Substitutions in a minibinder against a Janthinobacterium DUF1851 domain-containing protein

Target sequence: MYRLLLQSTAVSQAMGRWANFVGEFDEVFGYSYLRDVFLRNPSGGQCAVLFTVNPEIVPLGMNSITAFIESFLTHPETKRLILKEEKVVEIETRLGALDNGEIFIPVPFPFMGGDSSVASYKKGNFFTYVELVGGLQDIEPSGAVGT

Starting binder sequence: RRRRRRSSALAFIEFMLNLIRRMTARFLRRRDDDDDDDERRRIERMAERLEAKLEKKAEKAINSGSEESESEFTSSELTHLEEFLEMLFGLQ

Predicted complex (target, then binder):
Amino acid sequence: MYRLLLQSTAVSQAMGRWANFVGEFDEVFGYSYLRDVFLRNPSGGQCAVLFTVNPEIVPLGMNSITAFIESFLTHPETKRLILKEEKVVEIETRLGALDNGEIFIPVPFPFMGGDSSVASYKKGNFFTYVELVGGLQDIEPSGAVGT
Amino acid sequence: RRRRRRSSALAFIEFMLNLIRRMTARFLRRRDDDDDDDERRRIERMAERLEAKLEKKAEKAINSGSEESESEFTSSELTHLEEFLEMLFGLQ
Repeated sequence: MYRLLLQSTAVSQAMGRWANFVGEFDEVFGYSYLRDVFLRNPSGGQCAVLFTVNPEIVPLGMNSITAFIESFLTHPETKRLILKEEKVVEIETRLGALDNGEIFIPVPFPFMGGDSSVASYKKGNFFTYVELVGGLQDIEPSGAVGT
Repeated sequence: RRRRRRSSALAFIEFMLNLIRRMTARFLRRRDDDDDDDERRRIERMAERLEAKLEKKAEKAINSGSEESESEFTSSELTHLEEFLEMLFGLQ
């Protein structure tokens, strides 16, 4: 339902458009198969989830990636409501397993009137996706004062 | 170890409270105040009811102090939360 990066990377490097939006949570360490980004503040290890559709960043009380996985991601209610376990299984049955760097993407996007049905999903590159939905939702690049 | 006393249920409940508060505020900011006061009030009341339920569950989880309080949600309660979140995310 999610993938961890072999090596964490900076939001400014991998998701540069989002750098101002995420603030101090500027380390990407994973993502969900449907759209969410797992972030960490390197200064204290605090984790957060970035929701990329109608975007919001939501910090957690966990201060390590291990605690984030063990106390939050593996929790049954998180699997159901955040990771969408049942829906992911249905999409995987249709499309097959994801390769490294891939996610399932609804076409059209929900904010463009898509119904997000299982049949609407296709495979796509995670980093291409986050740049695209950031642009479509007017997330401004880092340092863009006034444009 | 004191850092491991926070239960997974409490972590989930606190995350959901934070998520609902942030997303509801964002959702209502995107709407024009003049267009639909009744719809705005309806969404505010739904959020308040869900937050009150979550606050009670968080308090119960803290007061019980046991792992048995990890899964305090009925299937119906999870369905209701899911439907509200899907509305806030613009899903159908």

All structures and effects described here come from computation, and none has been measured by experiment.

Step 1 introduces Arg22His and Leu78Ile into the starting binder, our first template. The model suggests that they leave recognition of the target essentially unaffected. His22 gives up the salt bridge to target Glu56, but keeps the hydrogen bond to the target's Ile57 backbone and reaches its Val58. Ile78 stays against target Glu77 and Leu81 while losing Arg80. The salt bridge appears dispensable, and the template stays as it is.

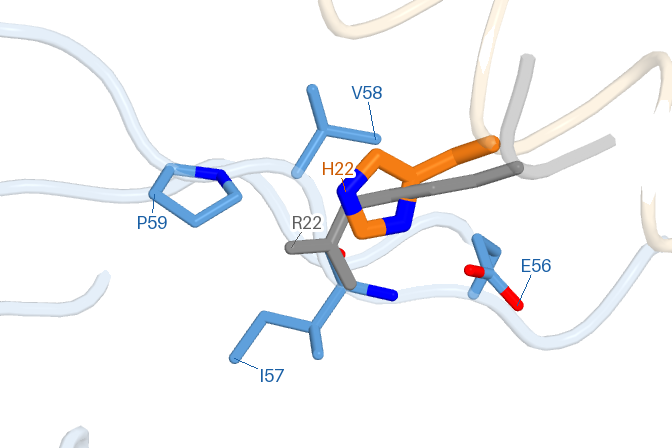
Arg22His near target Glu56, Ile57, Val58 and Pro59, with the old side chain in gray, the new one in orange and target residues in blue. The close-ups each come from a single predicted structure, whose polar contacts are dashed; the discussion ignores those that don't recur across predictions.

Step 2 tries Phe12Asp and Leu88Asp. The interface is predicted to bind far worse, and the binder cannot be placed reliably. In the template, Phe12 in helix 1 rests against target His75, Glu77 and Thr78, while Leu88 only grazes target Asn54. Swapping the ring for a small acid beside Glu77 is the likelier cause, though the pair does not separate the two effects.

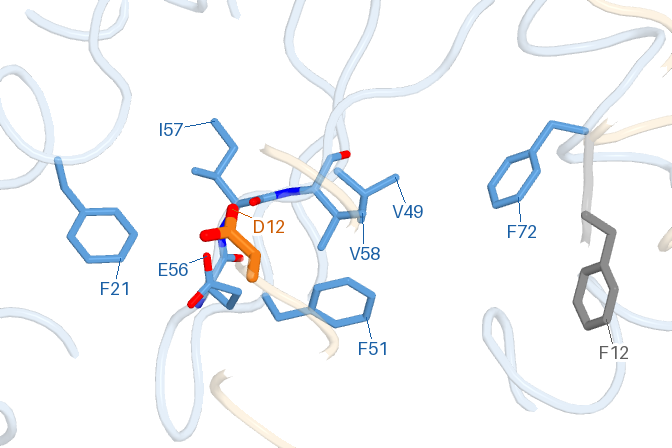
Phe12Asp overlaid on the template's pose, with target residues including Phe51, Val58 and Phe72.

Step 3 combines Leu85Phe and Glu86Thr in helix 3. The binder's predicted hold on the target is weaker. Leu85 lightly brushed target Leu81 and Glu86 formed a salt bridge with target Lys84, but neither replacement makes a lasting contact. Binder Glu82 loses its bridge to Lys84 too, so leaving this lysine without an acidic partner may be the cost.

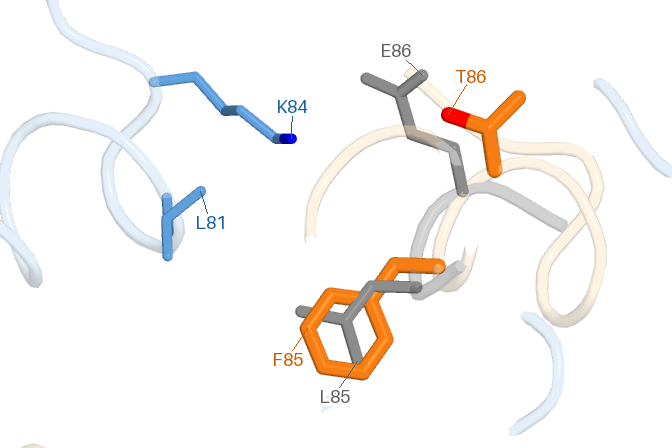
Glu86Thr and Leu85Phe with target Leu81 and Lys84.

Step 4 makes Phe12Arg and Glu82Trp. Our calculations indicate that they strongly disfavor complex formation, and no dependable pose emerges. Arginine could in principle pair with target Glu77, but it lacks the flat hydrophobic face of Phe12. Tryptophan adds bulk and removes the charge with which Glu82 engaged target Arg80 and Lys84. Either change could be responsible.

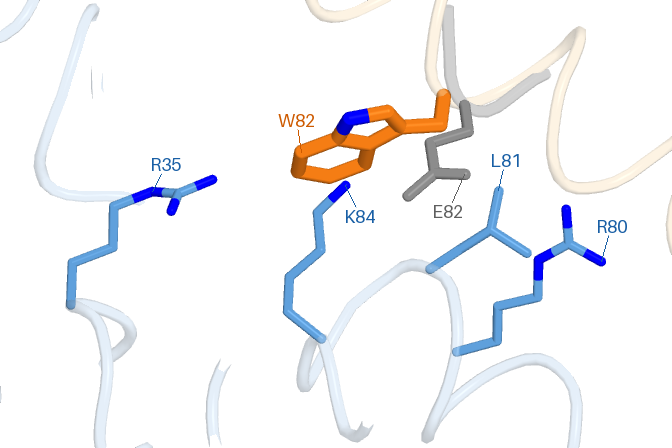
Glu82Trp overlaid on the template's pose, with target Arg35, Arg80, Leu81 and Lys84.

Step 5 pairs Leu19His with Leu91Glu. The model suggests that they severely hinder recognition, leaving the binder's position uncertain. In the template, Leu19 lies on the target's strand residues Phe51 and Val58, and Leu91 meets target Pro110. Both substitutions put polar groups against nonpolar surface, where shedding water probably earns little in return.

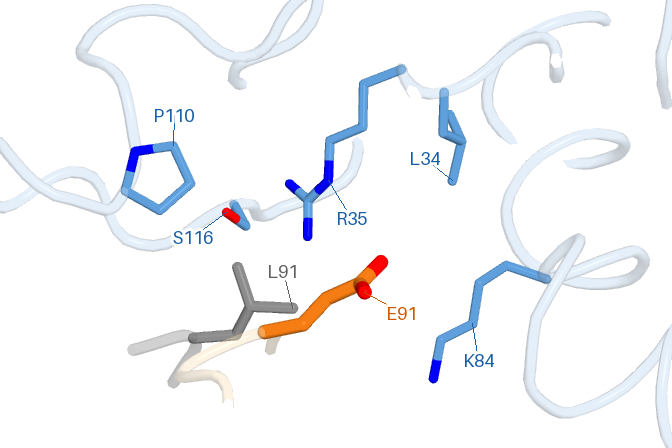
Leu91Glu with target Leu34, Arg35, Lys84, Pro110 and Ser116.

Step 6 introduces Ala11Val and Phe89Glu. The interface is predicted to bind better. Val11 keeps alanine's contact with target Met62 and extends to target Phe72. Phe89 lay against target Phe51 and made a backbone hydrogen bond to target Asn54, whereas Glu89 sits loosely near these residues and the target's Arg35. Binder Met23 now reaches Phe51 and the binder's Leu88 backbone bonds to Asn54, while Arg22 loses its salt bridge. Fuller hydrophobic packing at position 11 and an acid near Arg35 are both plausible contributors. This variant becomes the template.

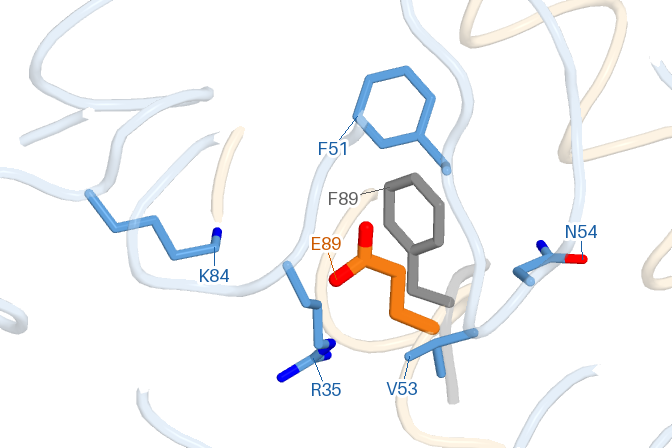
Phe89Glu with target Arg35, Phe51, Val53, Asn54 and Lys84.

Step 7 tries Phe15Leu and Leu78Val. The predicted hold on the target is much weaker. Phe15 fills a hydrophobic pocket formed by target Val49, Phe51, Val58, Leu60, Phe72 and Ile82, and the smaller leucine no longer reaches Val49, Leu60 or Ile82. Val78 loses target Glu77, and binder Arg26 lets go of target Pro55 and Glu56. An underfilled pocket is the most natural explanation, although Phe15Leu is not tested alone.

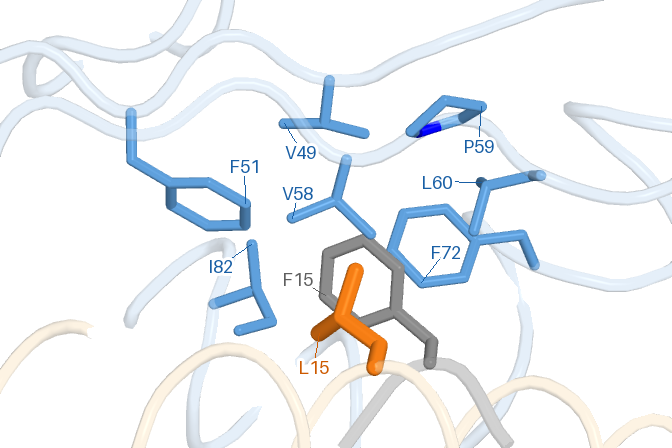
Phe15Leu among target Val49, Phe51, Val58, Leu60, Phe72 and Ile82.

Step 8 combines Ser8Gln and Leu81Asn. Our calculations indicate that they are roughly neutral toward complex formation. Ser8 hydrogen-bonded to the backbone of target Ser71. The longer Gln8 bonds instead to the target's Glu70 backbone and Thr74, still touching its His75. Binder Asn81 retains only a faint contact with the target's own Leu81. Both positions seem to tolerate these polar replacements, and the template is retained.

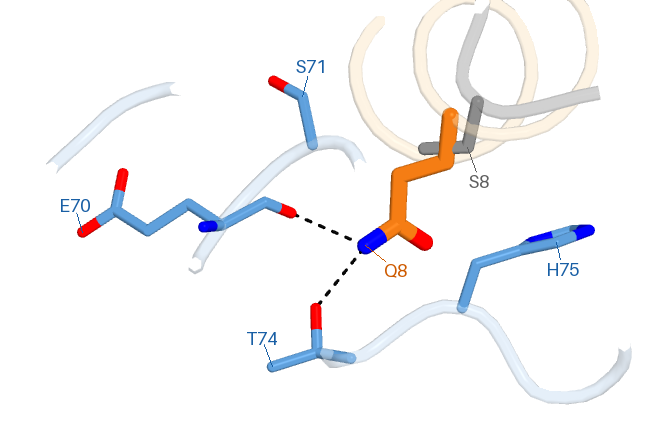
Ser8Gln with target Glu70, Ser71, Thr74 and His75.

Step 9 makes Asn18Ser and Met23Gln in helix 1. The model suggests that they enhance recognition. Ser18 largely withdraws from target Val58. Gln23 gives up methionine's contact with target Phe51, remains against Asn54 and Glu56, and adds a hydrogen bond to the Asn54 backbone. Binder Gln92 now bonds to the backbone of target Val53 and binder Met16 reaches target Leu81, though Arg26 loses Glu56 and Leu88 loses its bond to Asn54. An amide plausibly suits the exposed backbone of this target loop, but the credit belongs to the pair. Both substitutions join those of step 6 in the template.

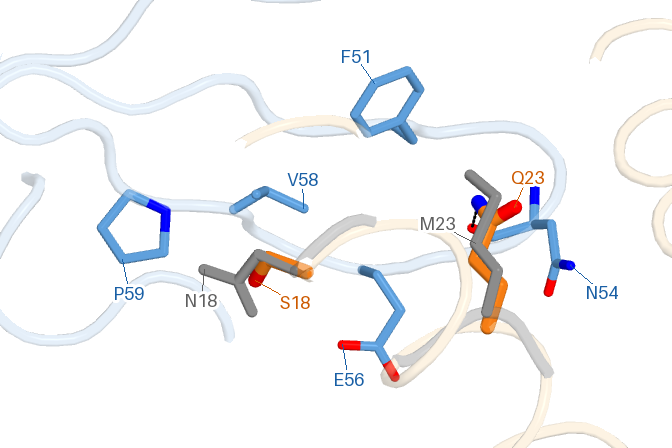
Met23Gln and Asn18Ser with target Phe51, Asn54, Glu56, Val58 and Pro59.

Step 10 pairs Leu19Ile with Leu78Lys. The interface is predicted to bind far worse. Ile19 still meets target Phe51 and Val58 and adds Glu56. Lys78 keeps leucine's neighbors and gains a salt bridge to target Glu77, but brings its charge close to target Arg80. The new binder contacts from Met16 to Leu81 and from Gln92 to the Val53 backbone disappear. Charge repulsion or the different shape of a beta-branched residue at position 19 may outweigh the added bridge.

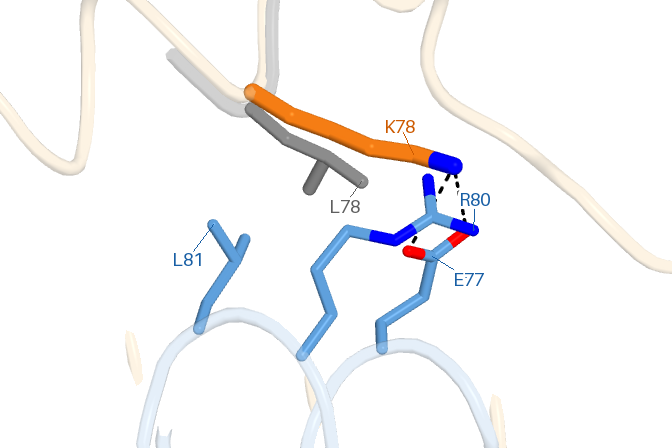
Leu78Lys with target Glu77, Arg80 and Leu81.

Step 11 introduces Leu19Pro and Phe73Val. The predicted hold is much weaker, with no trustworthy arrangement of the complex. Proline lacks a backbone NH and likely distorts helix 1 just where it crosses target Phe51 and Val58. Valine also removes the ring through which the binder's loop rested against target Glu77.

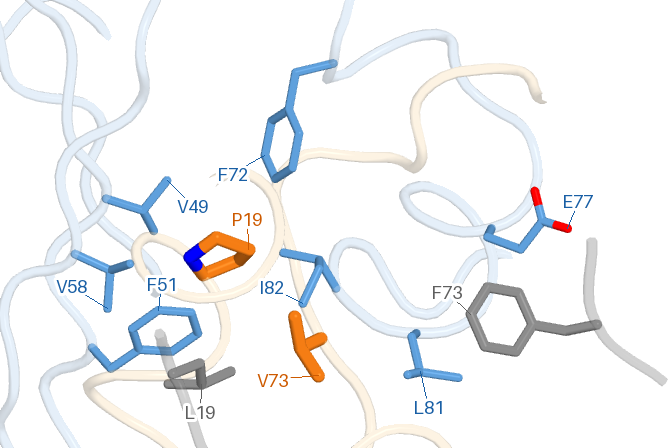
Leu19Pro and Phe73Val overlaid on the template's pose, with target residues including Phe51, Val58 and Glu77.

Step 12 tries Phe15Tyr and Gln23Tyr. Our calculations indicate that they strongly disfavor complex formation. Tyr15 touches the same pocket residues as phenylalanine, and Tyr23 stays against target Asn54 and Glu56 but loses the backbone hydrogen bond. These modest contact changes hardly account for so large a drop. One possibility is that the hydroxyl of Tyr15 is buried among nonpolar side chains without a partner.

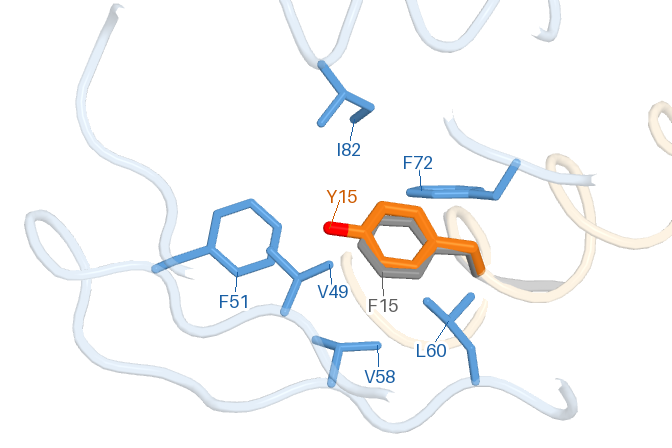
Phe15Tyr among target Val49, Phe51, Val58, Leu60, Phe72 and Ile82.

Step 13 shortens two side chains with Glu86Asp and Gln92Asn. The model suggests little effect on recognition. Asp86 preserves the salt bridge to target Lys84. Asn92 keeps the bond to the target's Val53 backbone and trades contact with its Phe111 for a hydrogen bond to its Gln137. The functional group appears to matter more than length here, and the template does not change.

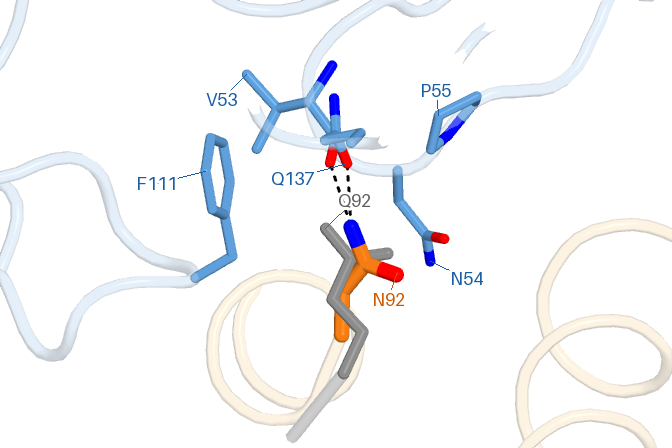
Gln92Asn with target Val53, Asn54, Pro55, Phe111 and Gln137.

Step 14 combines Leu19Trp and Gln23His. The interface is predicted to bind far worse. Trp19 meets target Phe51 but loses Val58, and binder Gln92 loses its bond to target Val53. His23 preserves the hydrogen bond to the target's Asn54 backbone and adds contact with Phe51, so suspicion falls more on the bulky tryptophan. Histidine, isoleucine, proline and tryptophan at position 19 all accompany large predicted losses, suggesting a close fit for leucine, though each comes with a second substitution.

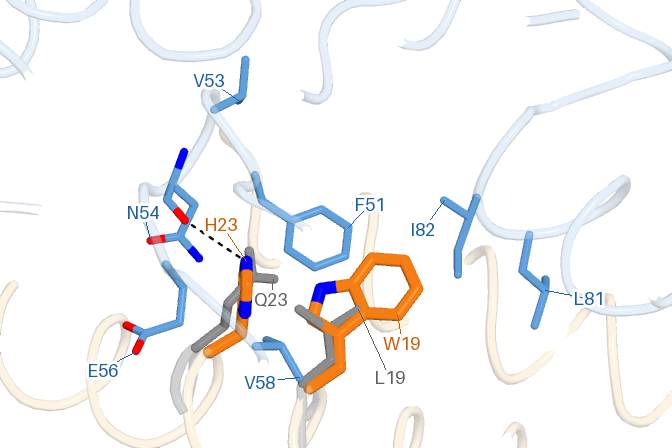
Gln23His and Leu19Trp with target residues including Phe51, Asn54, Glu56 and Val58.

Step 15 makes Phe12Ile and Glu82Gln. The predicted hold on the target is weaker. Ile12 keeps target His75 and gains Phe72, but no longer covers Glu77, Thr78 or Leu81, and nearby binder Ser8 and Val11 lose contacts as well. Gln82 trades the salt bridge to target Lys84 for a hydrogen bond to the target's Arg80 backbone. The loss is milder than in the variants with a charge at position 12, consistent with a site that wants hydrophobic character and the breadth of a ring.

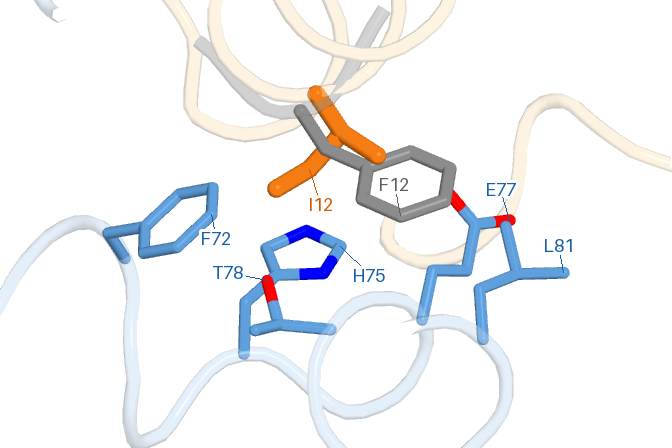
Phe12Ile with target Phe72, His75, Glu77, Thr78 and Leu81.

Step 16 pairs Arg26Tyr with Leu81Ile. Our calculations indicate that they disfavor complex formation. Tyr26 keeps the contact with target Pro55 and adds Asn54, and binder Ile81 still touches target Leu81. These direct contacts do not explain the decline. It may be indirect, since binder Met16 loses target Leu81 and binder Gln92 loses its bond to target Val53.

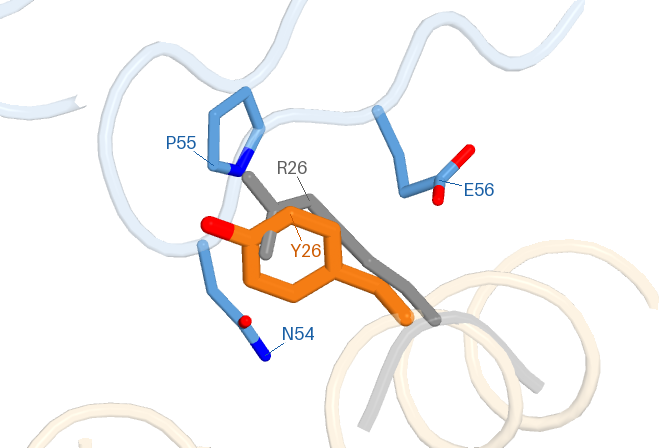
Arg26Tyr with target Asn54, Pro55 and Glu56.

Step 17 introduces His80Asn and Glu86Asp. The model suggests that recognition is about the same. Neither histidine nor asparagine at position 80 holds a persistent contact with the target, and Asp86 again bridges to target Lys84. Together with step 13, this suggests that either acid serves at position 86. The template is kept.

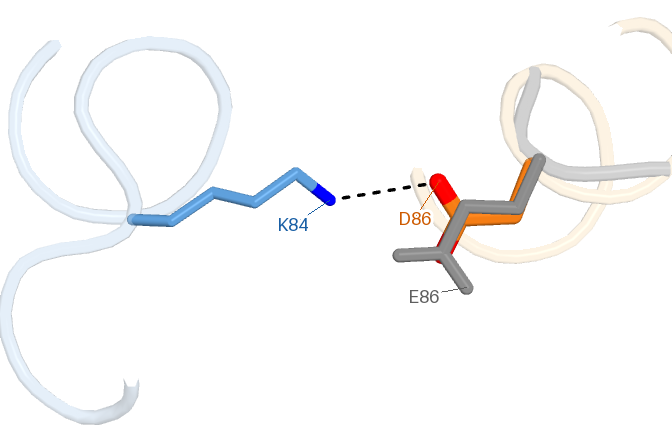
Glu86Asp with target Lys84.

Step 18 tries Ser71Thr and Glu82Ser in the binder. The interface is predicted to bind much as before. Thr71 loses serine's hydrogen bond to target Glu77, Ser82 replaces the salt bridge to target Lys84 with a hydrogen bond, and binder Thr79 loses its bond to target Arg80. A charge at position 82 therefore seems optional, perhaps because binder Glu86 still pairs with Lys84. This also points toward Phe12Ile as the larger cost in step 15. Neither substitution is carried forward.

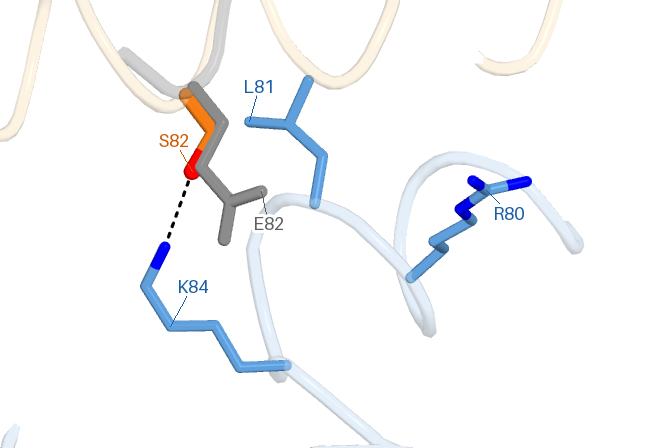
Glu82Ser with target Arg80, Leu81 and Lys84.

The best design overall is the template from step 9, carrying Ala11Val, Asn18Ser, Met23Gln and Phe89Glu. It is predicted to bind far better than the starting binder, and its interface is modelled with confidence. In this model, binder Glu89 forms a salt bridge with target Arg35 and lies against target Val53.

Final binder sequence: RRRRRRSSALVFIEFMLSLIRRQTARFLRRRDDDDDDDERRRIERMAERLEAKLEKKAEKAINSGSEESESEFTSSELTHLEEFLEMLEGLQ

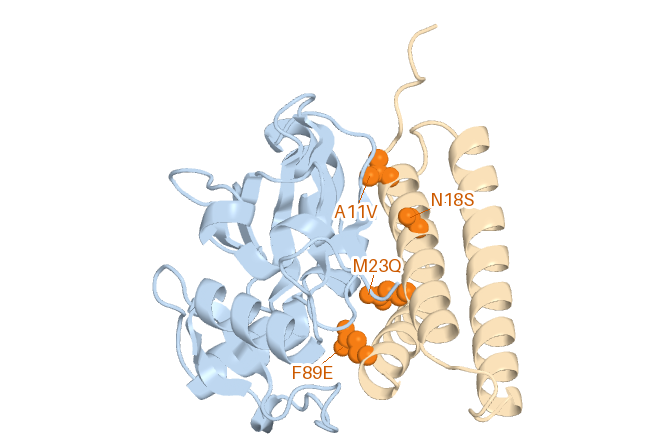
The whole final complex, with the target in pale blue, the binder in pale orange and side chains that differ from the start as orange spheres.

The predictions favor a binder whose first helix presents closely fitted hydrophobic side chains, though every inference about a single position rests on paired substitutions. Phe15 fills the target pocket lined by Val49, Phe51, Val58, Leu60, Phe72 and Ile82. Leu19 spans target Phe51 and Val58, Phe12 covers target His75, Glu77, Thr78 and Leu81, and Val11 meets target Phe72. On helix 3, leucine or isoleucine suits position 78, beside target Glu77 and Leu81.

Around this core, the predictions favor polar partners: glutamine at binder position 23 and an amide at 92 for the target's backbone at Asn54 and Val53, an acid at 86 for target Lys84, and glutamate at 89 near target Arg35. Binder positions 8, 22, 71, 80 and 82 accept the modest polar exchanges seen in the neutral steps. The changes to avoid, on these calculations, are a charged or smaller residue at 12, a smaller or hydroxylated one at 15, any of the tested replacements for Leu19, a positive charge at 78 next to target Arg80, and leaving target Lys84 without an acidic partner.